# Reading a nanobody's interface with a YolD-like family protein

The starting design is a nanobody (VHH) that sits against a largely helical face of its target, a YolD-like family protein. Its CDR3 loop lies across hydrophobic side chains, with CDR1 and CDR2 alongside.

Target sequence: MLPEHKALLKQWAVSQYDISMPTLDEDQLQDINLIITRCLEEKCIVEVIYYESKRFKSVWGRILRCDLHAGNLMLENSDSDRISIPLQFIKDIHLQ

Starting design: QVQLQESGGGLVQPGGSLRLSCAASGFTSNNYAQSWVRQAPGEGREWVSSIIEKIPYTYYADSVKGRFTIARDNVKNTLYLLMDSLKSDDTAVYYCARGLFLQVATGYAYWGQGTQVTVSS

The predicted pose of the binder on its target:
Amino acid sequence: MLPEHKALLKQWAVSQYDISMPTLDEDQLQDINLIITRCLEEKCIVEVIYYESKRFKSVWGRILRCDLHAGNLMLENSDSDRISIPLQFIKDIHLQ
Amino acid sequence: QVQLQESGGGLVQPGGSLRLSCAASGFTSNNYAQSWVRQAPGEGREWVSSIIEKIPYTYYADSVKGRFTIARDNVKNTLYLLMDSLKSDDTAVYYCARGLFLQVATGYAYWGQGTQVTVSS
Repeated sequence: MLPEHKALLKQWAVSQYDISMPTLDEDQLQDINLIITRCLEEKCIVEVIYYESKRFKSVWGRILRCDLHAGNLMLENSDSDRISIPLQFIKDIHLQ
Repeated sequence: QVQLQESGGGLVQPGGSLRLSCAASGFTSNNYAQSWVRQAPGEGREWVSSIIEKIPYTYYADSVKGRFTIARDNVKNTLYLLMDSLKSDDTAVYYCARGLFLQVATGYAYWGQGTQVTVSS
């Protein structure tokens, strides 16, 4: 089997588990809003669960700011890397 | 019912000042992002400024920083935009809007009807 055929088969198999971004209900939106509000002031460490490439991913960091103009949440991880997550793709945020 | 109503728009010369007001009724006391958004003739909507209800953080578009001030009166449940050093580029219909943080990225949940600001010499 050629390497490019094996990669295509793997891609097709993985795509069967693709998910769409679910619509968050009002309670979920309120809960996330409270965590962001608190952590903008207190610089809390959080886990952010977000939608990317048809799957949910997780990142850990301290909330630095919420850019309402660009629609992004900015985090800083333990390596001092800045990570920007689009607000529209956030599924959940957990305080640590 | 939930309502947002803007007022305070008008005609002003360049360099002038205006204060816009947005009266809110029917809202529960939540941590909304409360924002001013403007639309110039023939253009899309442009975000101007935001305030978060329970945090003393204010946010401004680069185009208005240092000239505009967003403020809130919690007793009157009224949002303000104090506009100084007005330019012709500021001519637009100004809307107040509210949303939770994740709603801001896809559009605000609640909008007023708008107030016209015209800056003309």

Numbering runs sequentially along each chain rather than following an antibody scheme. CDR3 covers target Leu29, Ile32, Ile36, Leu68, Leu87 and Ile90, while CDR2 reaches target Thr37 and Leu40. The backbones of binder Asn31 and Phe101 hydrogen-bond to target Asn33.

Every structure and every change in binding here is computed, not measured. Each mutant is made from and compared with the working design, the best so far.

## Asn30Ser + Ala33Trp + Thr106Leu

Does this combination improve or worsen binding?

Prediction: It worsens it greatly. The mutant has no reliable placement on the target. Binder Ala33 originally rests against target Leu68, where tryptophan may be too bulky, but the other mutations could share the blame.

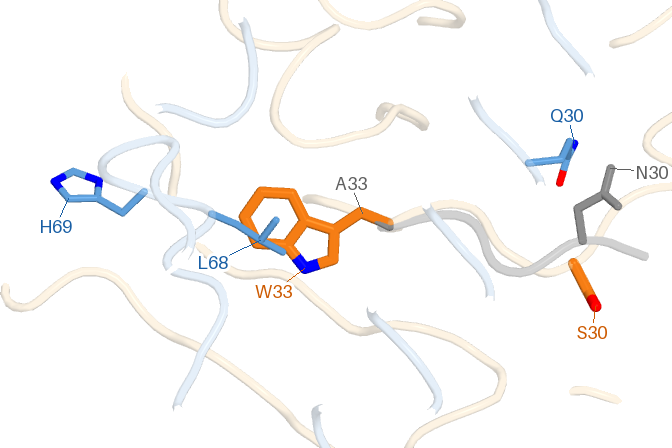
Ala33Trp and Asn30Ser laid onto the earlier pose near target Gln30, Leu68 and His69, with old side chains gray, new ones orange and target residues blue. Here and below, any dashes link polar atoms that lie close in one sampled model; the text goes by what most predictions agree on, which may be fewer bonds.

## Tyr32Leu + Tyr57Met + Phe101Ser

Would this mutant outcompete the working design?

Prediction: No, it would plausibly lose badly. No convincing bound arrangement emerges. The binder gives up aromatic rings, including Tyr57 against target Leu40 and Phe101 against target Ile36 and Leu68, probably sacrificing buried surface.

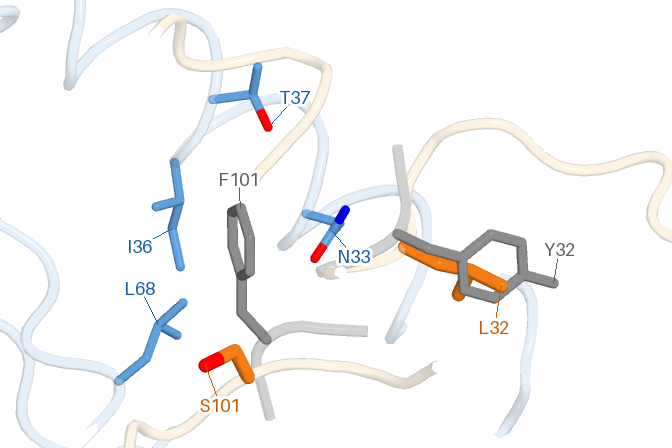
Phe101Ser and Tyr32Leu laid onto the earlier pose near target Asn33, Ile36 and Leu68.

## Phe101Ile

How does Phe101Ile change affinity?

Prediction: It probably raises it greatly. Isoleucine keeps the backbone bond to target Asn33 and the contacts with Ile36 and Leu68, and adds target Cys66 and Leu87. Its compact, branched shape seems to fit this hydrophobic patch better than a flat ring. CDR1 also gains hydrogen bonds to target Gln30 and Thr37. The mutation is carried forward.

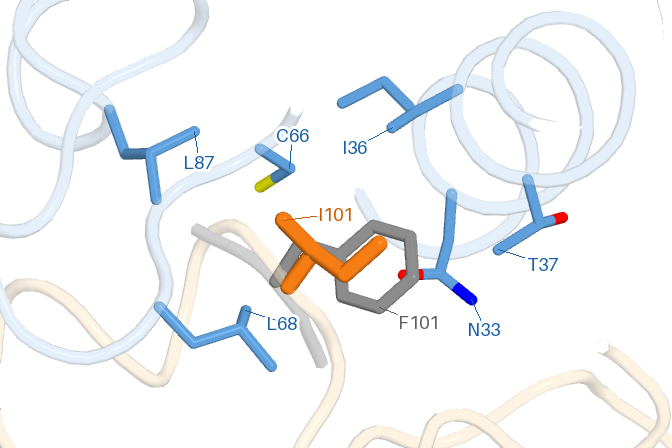
Phe101Ile among target Asn33, Ile36, Cys66, Leu68 and Leu87.

## Ile52Asp

Can you tell whether Ile52Asp improves or worsens binding?

Prediction: It worsens it. In CDR2, isoleucine leans on target Leu68, whereas aspartate finds no lasting partner, and CDR1's hydrogen bonds shift. A charged group is presumably a poor neighbor for leucine.

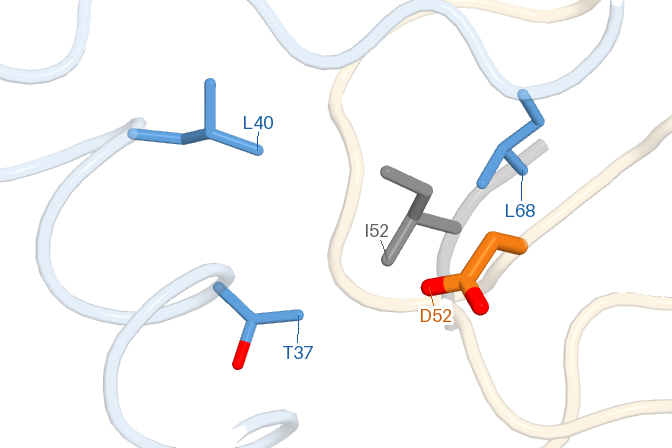
Ile52Asp near target Thr37, Leu40 and Leu68.

## Leu102Lys

Would the Leu102Lys mutant outcompete the working design?

Prediction: No, it would plausibly lose. This CDR3 leucine nestles among target Leu29, Ile32, Leu87 and Ile90. Lysine retains much of that contact and hydrogen-bonds to the target backbone at Leu87, Gln88 and Ile90. Those bonds may not repay the cost of stripping water from its charge.

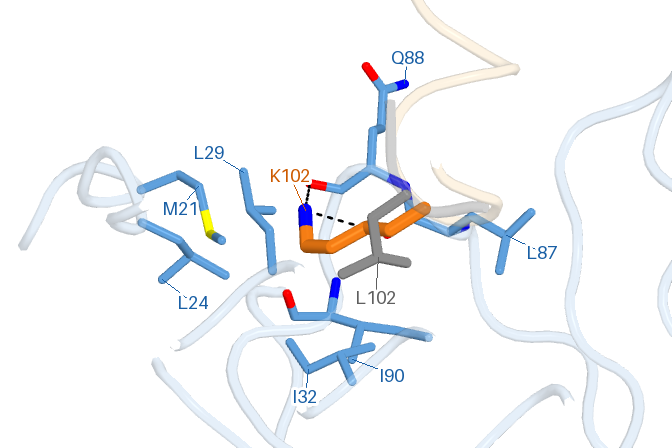
Leu102Lys among target Leu29, Ile32, Leu87, Gln88 and Ile90.

## Ile52Phe + Ile101Leu + Ala105Ser

How does this combination change affinity?

Prediction: It probably lowers it sharply. Binder Phe52 adds contact with target Thr37 and Leu40, and Ser105 bonds to the backbone of target Gln88. Binder Leu101, however, lets go of target Cys66, Leu68 and Leu87. That loss may outweigh the gains, though no mutation is isolated here.

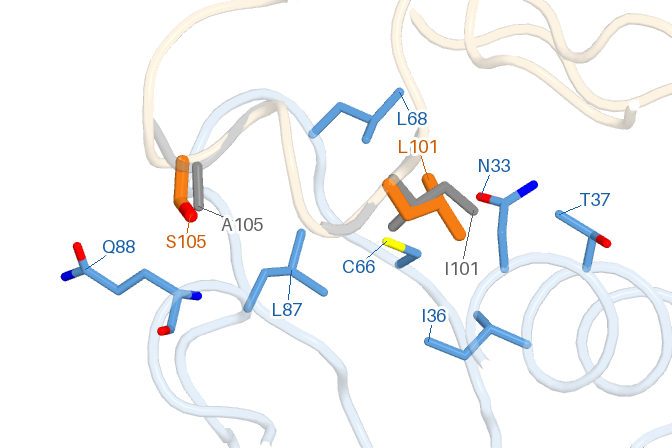
Ile101Leu and Ala105Ser near target Ile36, Cys66, Leu68, Leu87 and Gln88.

## Ala33Val

Does Ala33Val improve or worsen binding?

Prediction: Neither; it looks neutral. Both side chains touch target Leu68 from CDR1, so there appears to be room for valine but little reward. The working design keeps alanine.

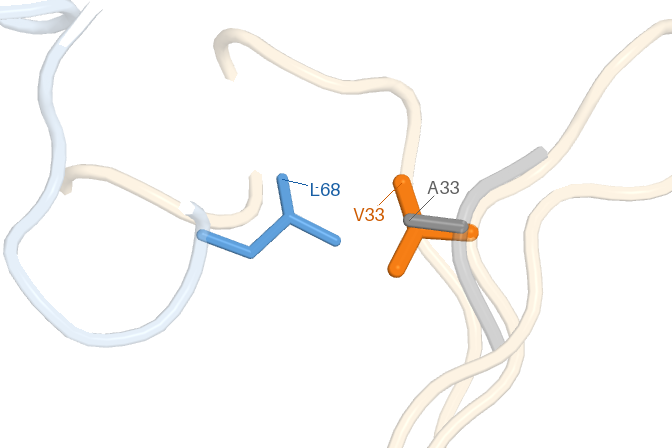
Ala33Val beside target Leu68.

## Ala105Pro

Would the Ala105Pro mutant outcompete the working design?

Prediction: Yes, plausibly it would. Proline preserves alanine's contact with target Leu87 and extends to Gln88. Its ring also restricts the backbone, which may hold CDR3 in a shape suited to binding. Proline joins the working design.

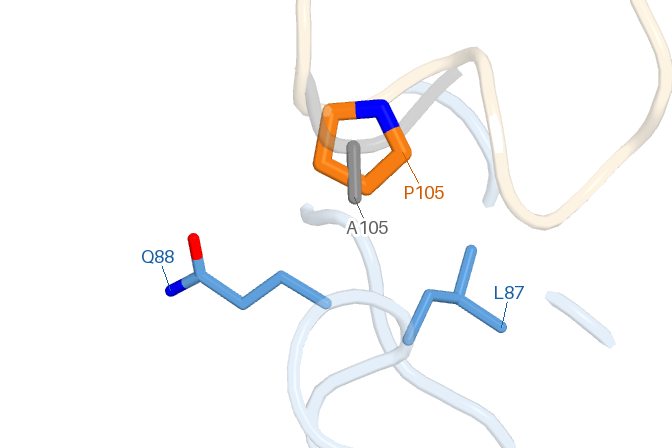
Ala105Pro beside target Leu87 and Gln88.

## Gln34Ser

How does Gln34Ser change affinity?

Prediction: It probably lowers it. Neither residue at this CDR1 position holds onto the target, so the effect is likely indirect. Nearby, binder Asn30 loses its hydrogen bond to target Asn33, and binder Asn31 trades a bond to target Thr37 for one to Asn33.

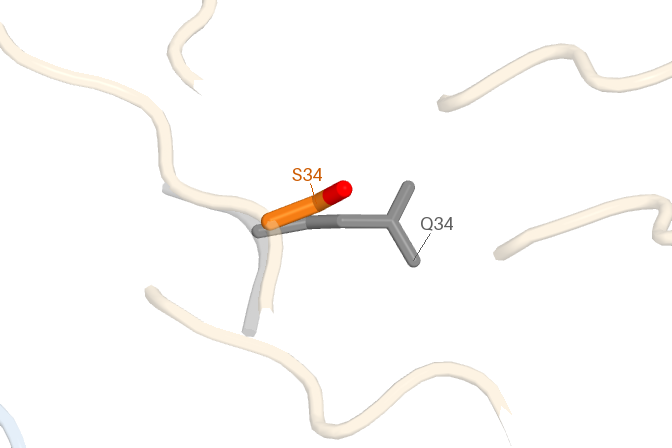
Gln34Ser, with no target residue close enough to draw.

## Ala33Val + Gln34Ser + Gln103Met

Can you tell whether this combination improves or worsens binding?

Prediction: It improves it. Binder Val33 still meets target Leu68, and Met103 offers target Leu29 a less polar partner than glutamine. Binder Asn31 gains hydrogen bonds to target Gln30 and Asn33 as other CDR1 contacts fall away. Methionine is a tempting explanation, but it is never tried alone and the mutations may cooperate. All three are carried forward.

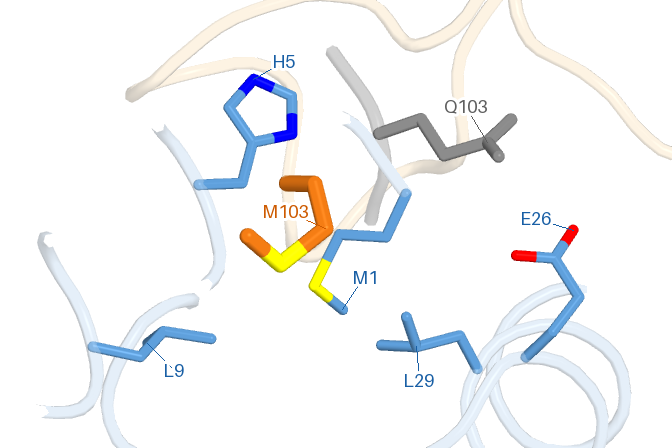
Gln103Met near target Leu9, Glu26 and Leu29.

## Ile101Ser

Would the Ile101Ser mutant outcompete the working design?

Prediction: No, it would plausibly lose by a wide margin. The mutant cannot be placed with confidence. Small, polar serine presumably cannot replace isoleucine against target Ile36, Leu68 and Leu87, suggesting that this side chain anchors CDR3.

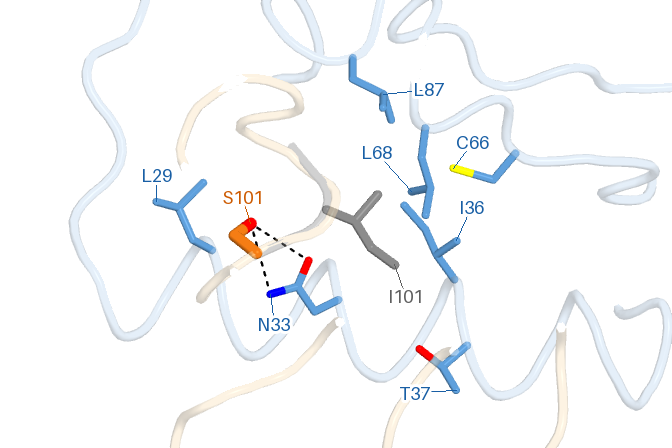
Ile101Ser near target Asn33, Ile36, Leu68 and Leu87.

## Ile101Tyr + Val104Gln + Thr106His

How do these CDR3 mutations change affinity?

Prediction: They probably lower it greatly. Binder Tyr101 hydrogen-bonds to target Thr37 and reaches Leu40 and Cys66, but loses Leu87. Binder Gln104 sets a polar side chain against target Leu68, and His106 makes no lasting contact. A poorer hydrophobic fit is plausible, with each mutation's share unknown.

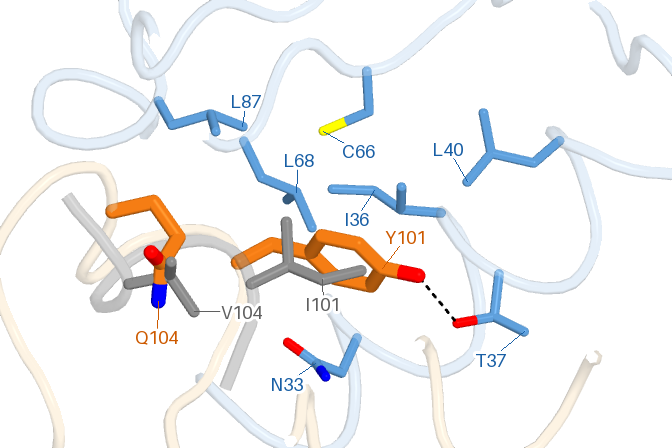
Ile101Tyr and Val104Gln near target Thr37, Leu40, Leu68 and Leu87.

## Pro105Val

Does Pro105Val improve or worsen binding?

Prediction: It worsens it greatly. Proline now rests against target Gly71 and Leu87, and valine retains only Leu87. Binder Asn31 also loses its bonds to target Gln30. Valine is similar in size, so proline's shape and backbone restraint probably matter.

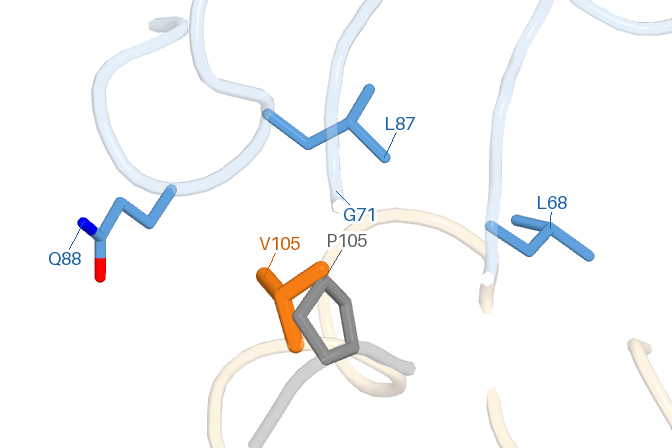
Pro105Val near target Leu68, Gly71, Leu87 and Gln88.

## Thr106Glu

Would the Thr106Glu mutant outcompete the working design?

Prediction: Plausibly not; they look evenly matched. Either side chain only grazes target Gln88, so the new charge can probably stay in water at the edge of the interface. Threonine stays.

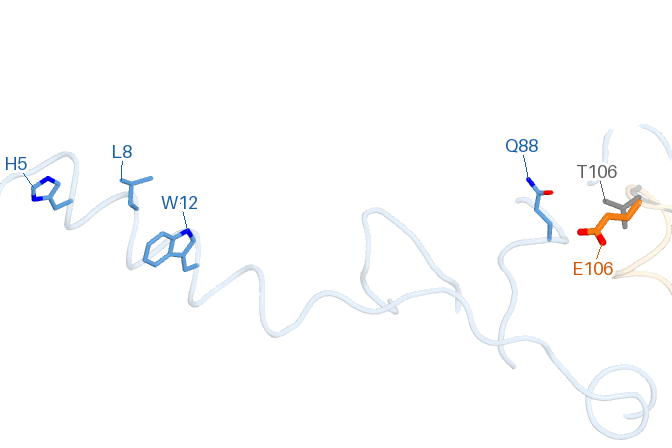
Thr106Glu near target His5, Leu8, Trp12 and Gln88.

## Val33Ile + Tyr57Asn + Leu102Phe

How does this combination change affinity?

Prediction: It probably lowers it steeply. No dependable complex emerges. Phenylalanine may crowd the space binder Leu102 fills among target Leu29, Ile32, Leu87 and Ile90, while asparagine offers target Leu40 less surface than tyrosine. These effects cannot be separated from that of the larger Ile33 in CDR1.

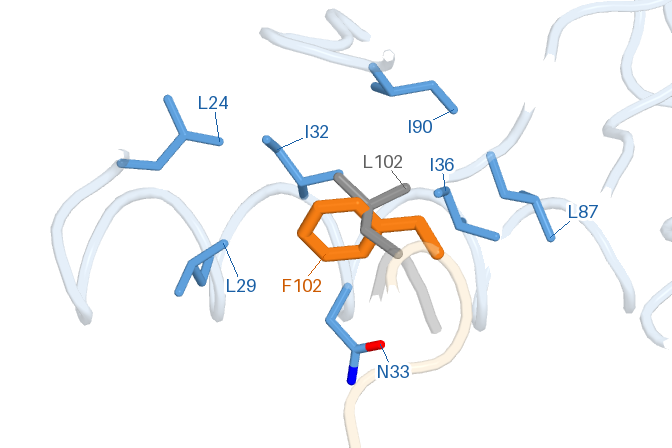
Leu102Phe among target Leu29, Ile32, Leu87 and Ile90.

## Pro105Leu

Can you tell whether Pro105Leu improves or worsens binding?

Prediction: It worsens it. Leucine keeps contact with target Gly71 but loses Leu87. Like valine, it lacks the ring that may steady CDR3. The contacts do not explain why it costs less than valine.

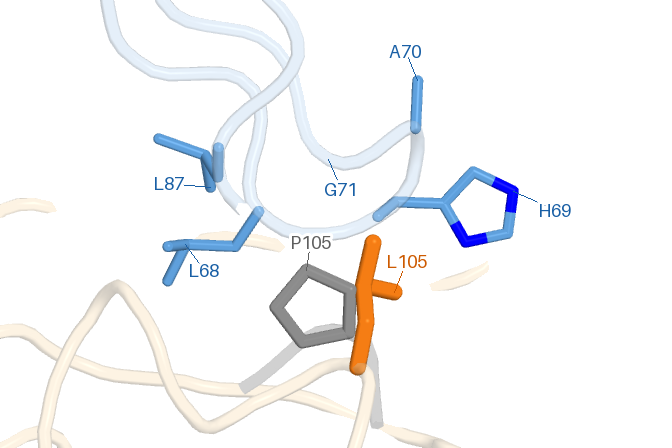
Pro105Leu near target Leu68, Ala70, Gly71 and Leu87.

## Tyr32Phe

Would the Tyr32Phe mutant outcompete the working design?

Prediction: No, it would plausibly fall far behind. Removing the hydroxyl removes this CDR1 residue's hydrogen bond to target Gln30. Binder Asn31 also loses bonds to target Gln30 and Asn33, so the hydroxyl appears to support a wider polar network.

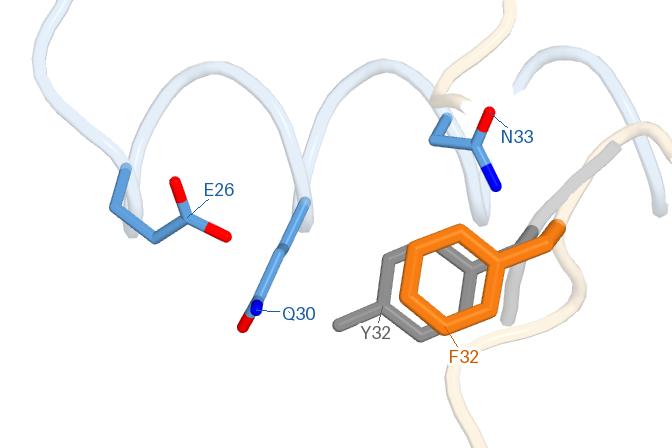
Tyr32Phe near target Glu26, Gln30 and Asn33.

## Asn31Tyr + Ile52Phe + Ile101Leu

How does this combination change affinity?

Prediction: It probably lowers it greatly. Binder Tyr31 keeps its backbone bond to target Asn33 but lacks asparagine's side-chain bonds. Binder Phe52 meets target Leu40 instead of Thr37, while Leu101 still covers the hydrophobic patch. The weakened polar network may contribute, but no single cause is established.

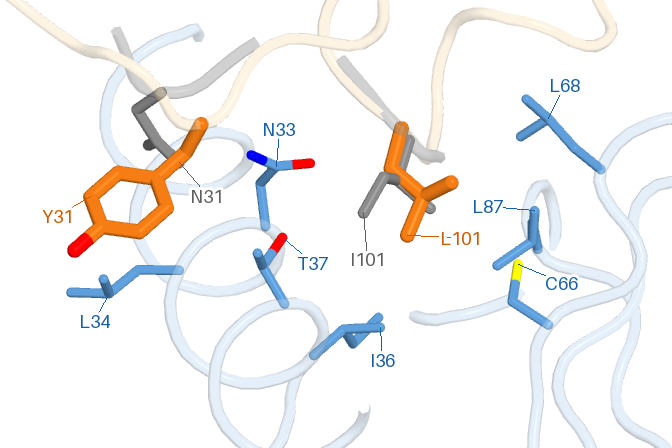
Ile101Leu and Asn31Tyr near target Asn33, Leu34, Ile36, Thr37 and Leu68.

## Gly107Leu

Does Gly107Leu improve or worsen binding?

Prediction: It worsens it greatly. Neither residue steadily touches the target, so contacts offer no explanation. Glycine permits backbone angles that leucine resists, and CDR3 may need that freedom.

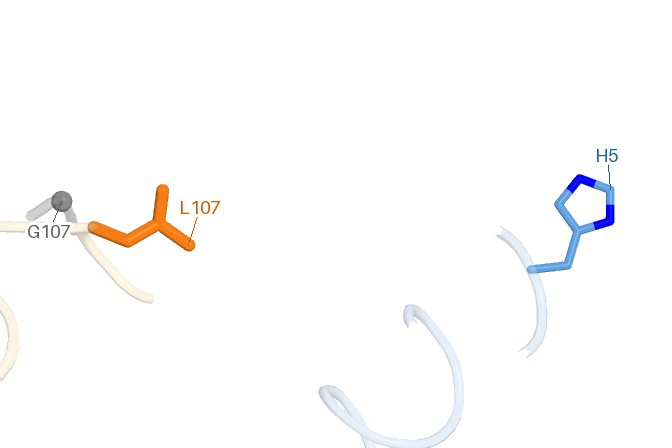
Gly107Leu near target His5.

## What does this target want from a binder?

The best design of the series carries Ala33Val + Gln34Ser + Phe101Ile + Gln103Met + Ala105Pro and is predicted to bind far better than the start.

Final design: QVQLQESGGGLVQPGGSLRLSCAASGFTSNNYVSSWVRQAPGEGREWVSSIIEKIPYTYYADSVKGRFTIARDNVKNTLYLLMDSLKSDDTAVYYCARGLILMVPTGYAYWGQGTQVTVSS

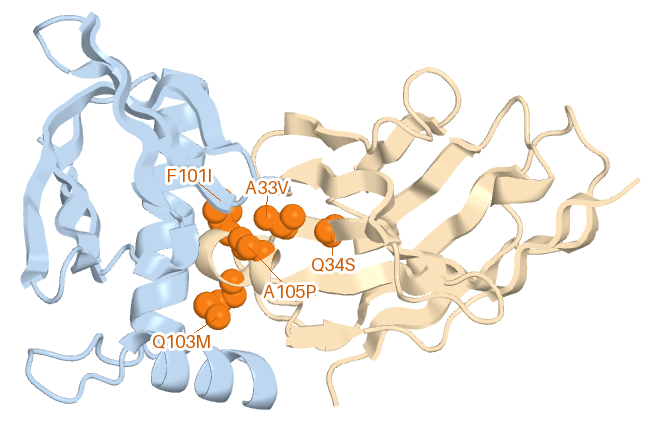
The final complex, with the target pale blue, the binder pale orange and side chains that differ from the start as orange spheres.

The predictions favor a hydrophobic, closely fitted CDR3. Binder position 101 does best with isoleucine against target Ile36, Leu68 and Leu87, and position 102 with leucine among target Leu29, Ile32, Leu87 and Ile90. Proline at 105 and glycine at 107 are preferred, perhaps for loop shape. Binder Met103 is supported only in combination.

Around this core, they favor hydrogen bonds from binder Asn31 and Tyr32 to the target helix bearing Gln30 and Asn33, with the clearest evidence for the tyrosine hydroxyl. Binder position 52 prefers isoleucine to aspartate, 33 accepts alanine or valine, and 106 tolerates glutamate.

They argue against a small polar side chain at 101, a buried charge at 102, and replacing binder Tyr32, Pro105 or Gly107. Extra hydrogen bonds are not expected to make up for a poorer hydrophobic fit.